# Shaping a minibinder against a DUF4760 protein

The target is a DUF4760 domain-containing protein from Pseudomonadota, possibly just one domain of it.

Target sequence: MIANFQPSLWSKPVLEIISAIGSLLAGSATCAGLWVAYTVHKNQKLLAQRQLIIPLWDYMSSLRKFDPLLPITGDAIKIVNTLELVAICCEGEMIDEKVILRTFTDQFINHYESIKSCPAIPGLNINGEKLLLENLSAVQFYRKLDNIRVNARRLTP

The site is mostly helical, with neighboring loops, and mixes nonpolar side chains with polar and charged ones. The binder has 70 residues and two helices.

Starting design: SIITTITTIRTIGLIISNTAKLMVGEIDEFELEENGGEDSEEKLIKIRMKMRILRKTIKIHVKLLNRILN

Predicted complex (target, then binder):
Amino acid sequence: MIANFQPSLWSKPVLEIISAIGSLLAGSATCAGLWVAYTVHKNQKLLAQRQLIIPLWDYMSSLRKFDPLLPITGDAIKIVNTLELVAICCEGEMIDEKVILRTFTDQFINHYESIKSCPAIPGLNINGEKLLLENLSAVQFYRKLDNIRVNARRLTP
Amino acid sequence: SIITTITTIRTIGLIISNTAKLMVGEIDEFELEENGGEDSEEKLIKIRMKMRILRKTIKIHVKLLNRILN
């Protein structure tokens, strides 16, 4: 207050300039803060999705082809658990479903149908269809994929 | 705070990743040993129960993470 030795020669135009500068600085800081918060949130979501997608790709790629006529119980259990994991991650929206659909749809369907067609899993007192029914998320996701496949066939005579 | 939120997201992500590894057998904590038929059936029942717990754990933490990110 007392630091101003100049008389009020600048009172009106100086105050308007200082107020305009202050408003610009406050607005810029608010916008920068919002942009930083948005960027941090977006980056954390991408990092979480990348961590889940990377392991799922490795898991799906490591699955052996299942022969329903020569079934191996360990392979059947591993396949069904992997399908359930993929379905849970998609159900929870932690993974971009469109990326999964384009990358894994054929693999998911092929493995699912191979297990489903198995009449008896050795060492288990159930067939492949009952083993799949214990994994509700996988069943629901398969139905979604099958609906998409059926509808696509209707659109392409 | 931002730091607390980042730490929570990282912790939940690690739980999901580790549970997924157990579920698909990447971590070798689930070994099938074939003994008598009775032991084999009991082991399979135990494996199926453990898998039920792992599925629930993943579902809960995936839902929690989705709520935080959205």

Every statement about binding comes from a computed assessment of the interface, and the structures are likewise predicted rather than measured. Each candidate makes substitutions in the best design so far and is compared with it.

## Candidate 1: A20K and E41I

What happens with A20K and E41I?

Prediction: The modelled interaction gets much weaker. Binder Ala20 sits against target Leu85, a nonpolar spot that may not suit a long, charged lysine, while binder Glu41 only grazes the target. No reliable pose emerges, so new contacts are unknown.

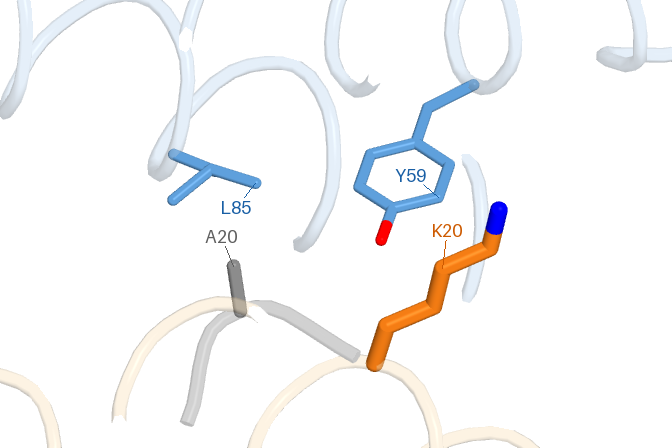
A20K overlaid on the earlier pose near target Tyr59 and Leu85, with the old side chain gray, the new one orange and target residues blue. The close-ups each come from a single predicted structure, whose polar contacts are dashed; a bond that most other predictions lack is treated as absent in the text.

## Candidate 2: K21N and R55D

How do K21N and R55D fare?

Prediction: Predicted affinity decreases sharply, with no dependable pose. Binder Arg55 lies against target Glu84 and hydrogen-bonds to target Asn135. Aspartate would shorten that reach and put like charges together. Binder Lys21 has little contact to lose.

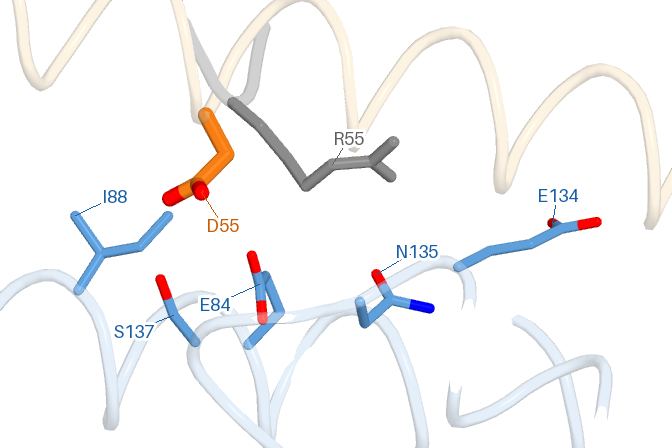
R55D overlaid on the earlier pose near target Glu84 and Asn135.

## Candidate 3: R55W and V62S

What about R55W with V62S?

Prediction: This pair scores far below the start and cannot be placed confidently. Tryptophan lacks arginine's charge beside target Glu84, and serine probably weakens binder Val62's packing against target Gly92 and Met94.

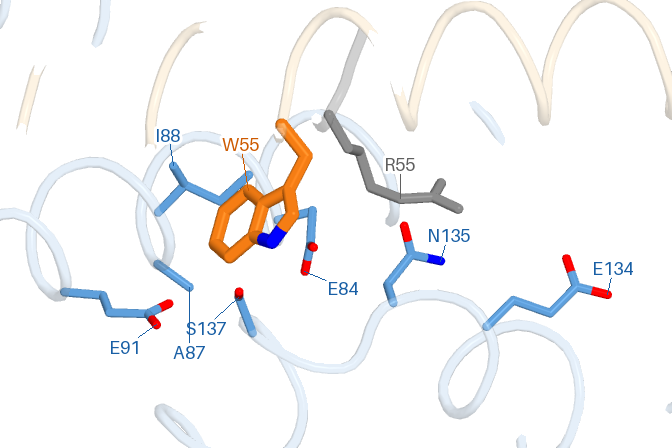
R55W overlaid on the earlier pose near target Glu84, Ile88 and Asn135.

## Candidate 4: I16Q and E41D

Where do I16Q and E41D lead?

Prediction: They are predicted to destabilize the complex greatly, leaving the pose uncertain. Binder Ile16 rests on target Leu52, likely a poor partner for polar glutamine. E41D shortens a side chain at the interface's edge.

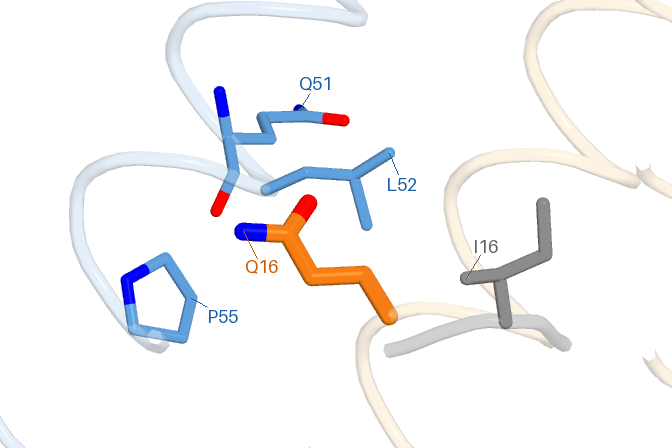
I16Q overlaid on the earlier pose near target Gln51, Leu52 and Pro55.

## Candidate 5: S17K, K21F, I58L and L69F

What do S17K, K21F, I58L and L69F do together?

Prediction: Predicted affinity increases, and all four carry forward. Binder Phe69 packs against target Gln44 and Lys45, giving up leucine's packing and backbone hydrogen bond with target His41. Binder Leu58 keeps target Leu85 and Ile88 as partners, while binder Lys17 and Phe21 only brush the target. These contacts do not clearly explain the gain.

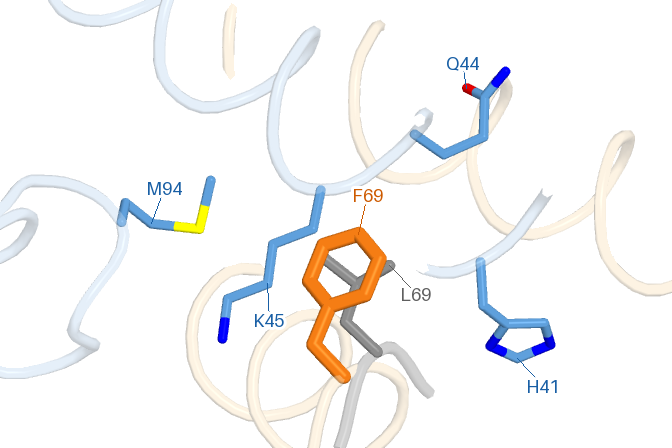
L69F beside target His41, Gln44, Lys45 and Met94.

## Candidate 6: R55S and L65K

How does the complex respond to R55S and L65K?

Prediction: The modelled interaction becomes far weaker, without a trustworthy pose. Serine is probably too short for binder Arg55's hydrogen bonds to target Asn135 and the Glu134 backbone. Lysine adds charge where binder Leu65 meets nonpolar target Met94.

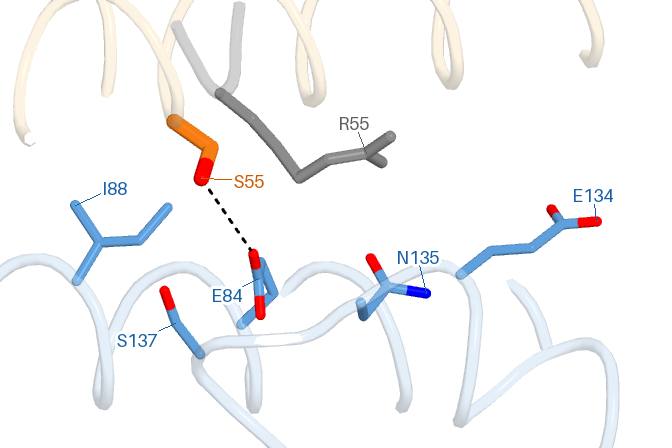
R55S near target Glu84, Glu134 and Asn135.

## Candidate 7: M23T and L44T

What follows from M23T and L44T?

Prediction: The candidate scores far below the best design so far, and its placement is unresolved. Binder Met23 contacts target Glu84 and Leu85; binder Leu44 contacts target Gly123 and Leu124. Smaller threonines may leave both patches underfilled.

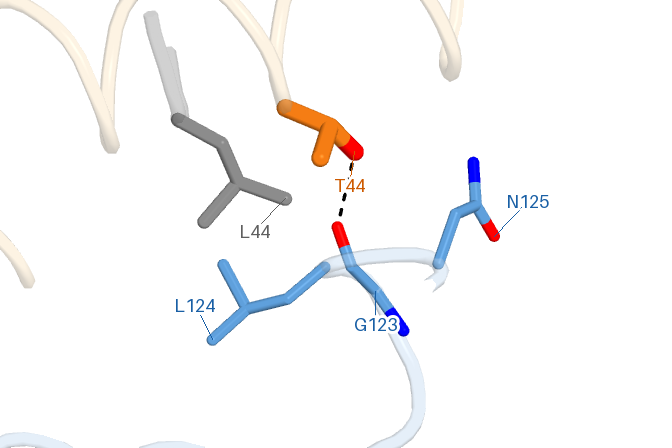
L44T near target Gly123, Leu124 and Asn125.

## Candidate 8: I16A and F21Y

What is the effect of I16A with F21Y?

Prediction: A large decrease in predicted affinity follows, with no convincing pose. Alanine would cover less of target Leu52 than isoleucine does. That seems likelier to matter than a hydroxyl on binder Phe21, which just skims target Tyr59.

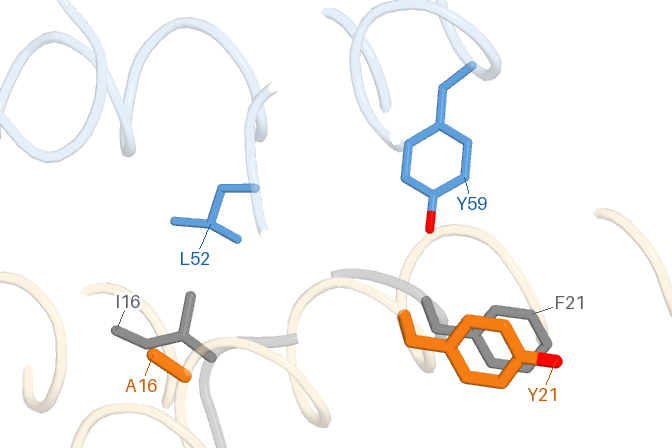
I16A and F21Y near target Leu52 and Tyr59.

## Candidate 9: S40D, R48K, K59E and K63T

How do S40D, R48K, K59E and K63T compare?

Prediction: They are predicted to destabilize the complex severely, and no pose is secure. Binder Lys59 contacts target Ile88 and Ser137, and glutamate there may be repelled by target Glu91. R48K could disturb a salt bridge to target Glu134. The other two positions lack steady contacts.

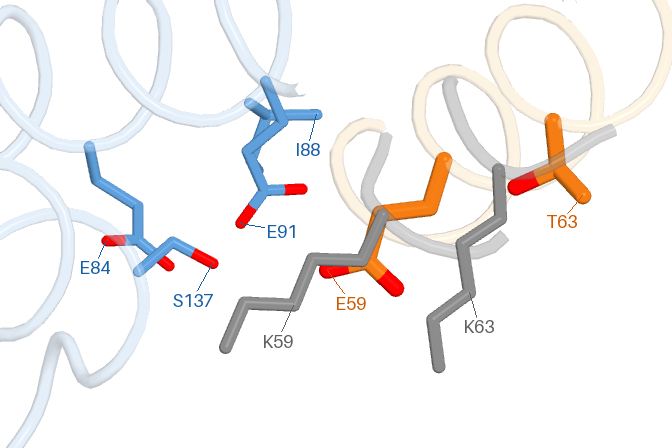
K59E and K63T near target Glu84, Ile88, Glu91 and Ser137.

## Candidate 10: I6F and N66R

What comes of I6F and N66R?

Prediction: Predicted affinity is essentially unchanged, and neither is kept. Binder Arg66 packs against target Gly92 and Glu93, which asparagine only grazed, and hydrogen-bonds to the target's Glu91 backbone. Binder Phe6 brushes target Gln44. Losing binder Met23's contact with target Glu84 may offset these and other gains.

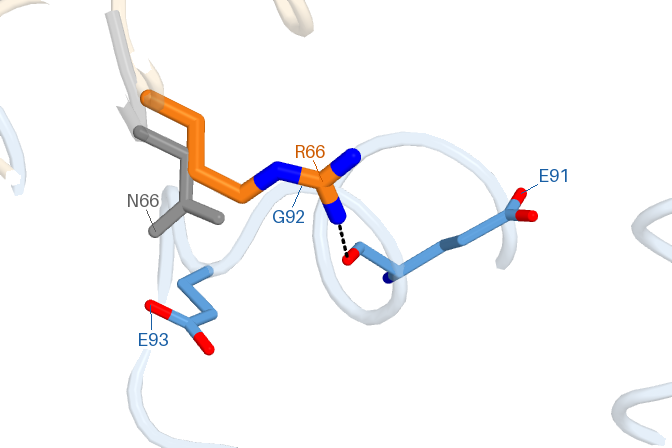
N66R beside target Glu91, Gly92 and Glu93.

## Candidate 11: A20E and L58F

How does A20E with L58F turn out?

Prediction: The modelled interaction gets drastically weaker, with no reliable pose. Both binder positions face target Leu85. Glutamate may bury a charge there, and phenylalanine may crowd the space beside target Ile88.

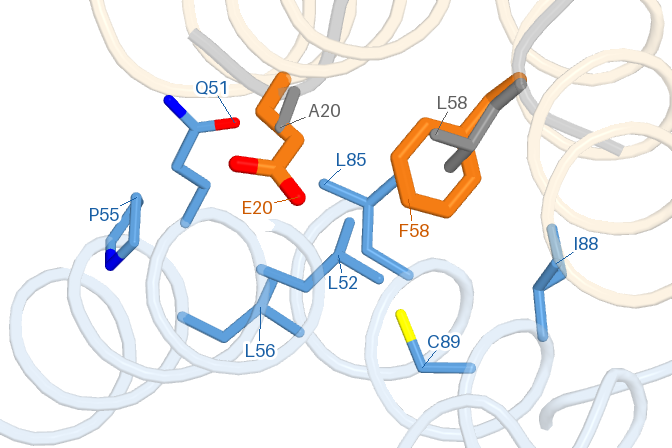
L58F and A20E near target Leu52, Leu85, Ile88 and Cys89.

## Candidate 12: T5Y, I16V, M51T and R55H

What results from T5Y, I16V, M51T and R55H?

Prediction: The set scores far below the best design so far and yields no dependable pose. Three substitutions shorten side chains that reach the target, plausibly loosening its contacts at Leu52, Asn81, Glu84 and Asn135. Binder Thr5 has no steady partner.

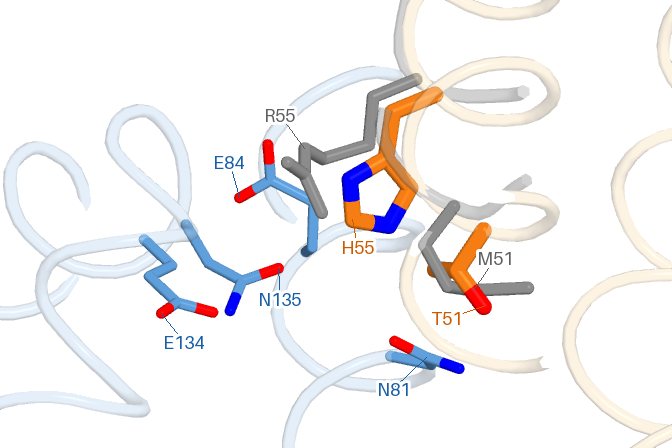
R55H and M51T near target Asn81, Glu84, Glu134 and Asn135.

## Candidate 13: K17E, F21L, L58M and N70F

What happens with K17E, F21L, L58M and N70F?

Prediction: Predicted affinity decreases steeply, and the pose is uncertain. Flexible methionine may fit target Leu85 and Ile88 less snugly than leucine. The other positions make only glancing contacts, so the cause is unclear.

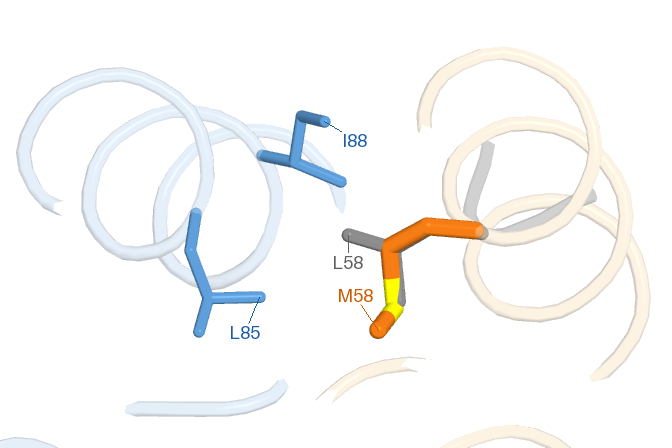
L58M near target Leu85 and Ile88.

## Candidate 14: L44Y and K59R

How do L44Y and K59R fare?

Prediction: They are predicted to stabilize the complex, and both are kept. Where leucine met target Gly123 and Leu124, binder Tyr44 reaches target Ile77, Leu124, Ile126 and Leu131 and hydrogen-bonds to target Glu134. Its ring suits the nonpolar patch and its hydroxyl the acidic neighbor. Binder Arg59 retains lysine's contacts and adds a salt bridge to target Glu91. Either substitution could drive the gain.

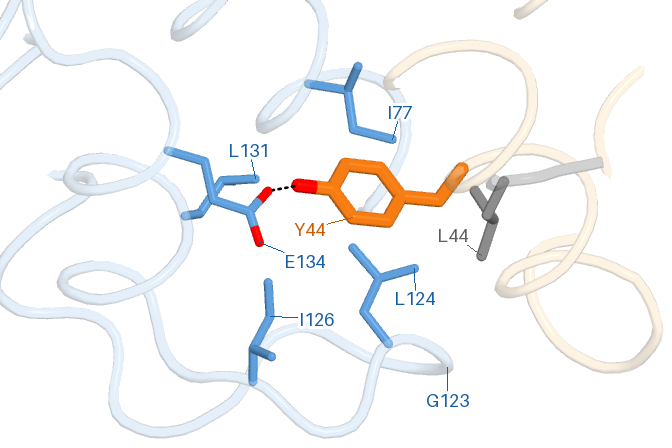
L44Y among target Ile77, Leu124, Ile126, Leu131 and Glu134.

## Candidate 15: G13T and S40T

What do G13T and S40T bring?

Prediction: The modelled interaction gets stronger, and both carry forward. Binder Thr13 packs against target Leu52, where glycine had no steady contact, and binder Lys17 now joins it. Binder Thr40 touches target Gly123 as serine did. Fuller coverage of target Leu52 may explain the gain.

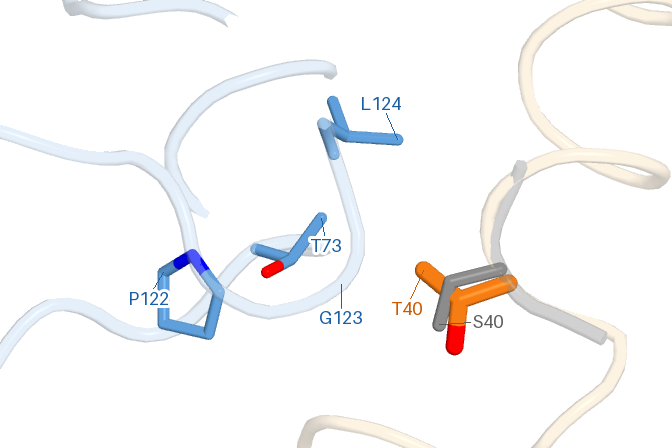
S40T near target Thr73, Pro122, Gly123 and Leu124.

## Candidate 16: A20K and R59K

Where does A20K with R59K lead?

Prediction: This candidate scores far below the best design so far. The pose shifts, and binder Lys20 trades alanine's contact with target Leu85 for packing on target Tyr59 and a salt bridge to target Asp58. Binder Lys59 loses arginine's bonds to target Glu91 and Ser137. Earlier designs tolerate that lysine, making A20K the likelier cause.

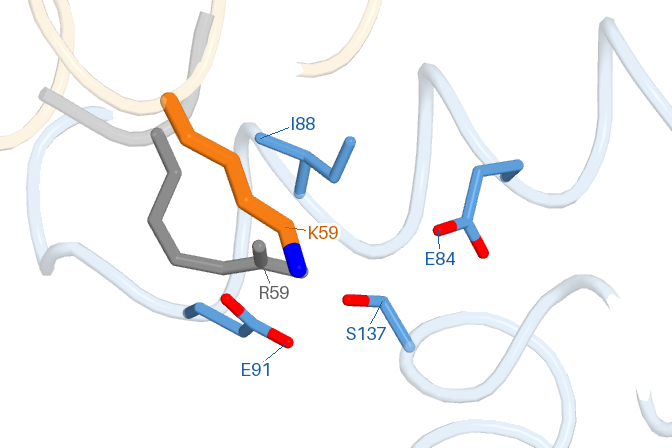
R59K near target Glu84, Ile88, Glu91 and Ser137.

## The resulting design

Candidate 15 is the overall best. It carries G13T, S17K, K21F, S40T, L44Y, I58L, K59R and L69F, and its confidently modelled complex scores far above the start.

Final design: SIITTITTIRTITLIIKNTAFLMVGEIDEFELEENGGEDTEEKYIKIRMKMRILRKTLRIHVKLLNRIFN

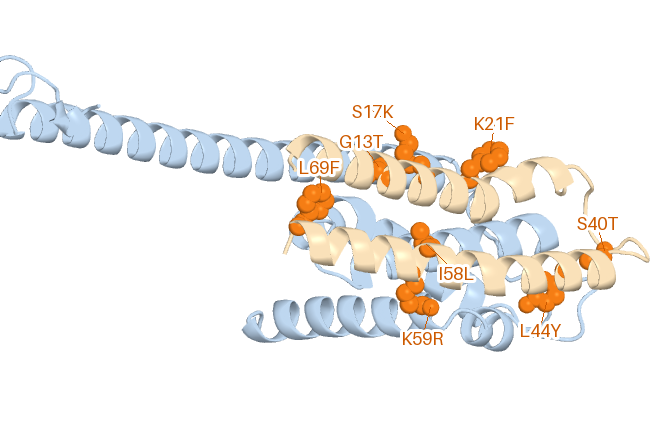
The final complex, with the target pale blue, the binder pale orange and side chains that differ from the start as orange spheres.

## What this target wants

Substitutions always come in groups here, so individual preferences are inferences. The predictions favor a closely packed nonpolar center: binder Ile16 and Thr13 on target Leu52, small binder Ala20 on target Leu85, and binder Leu58 against target Leu85 and Ile88. Binder Met23, Val62, Leu65 and Phe69 extend that packing, and binder Tyr44 covers the patch around target Ile77 and Leu124.

They also favor long, positive side chains facing the target's acids, with binder Arg48, Arg55 and Arg59 meeting target Glu134, Glu84 and Glu91, respectively.

On the binder, the predictions argue against charge at position 20, smaller or polar residues at 16, any tested replacement for Arg55, an acid at 59, and phenylalanine or methionine at 58.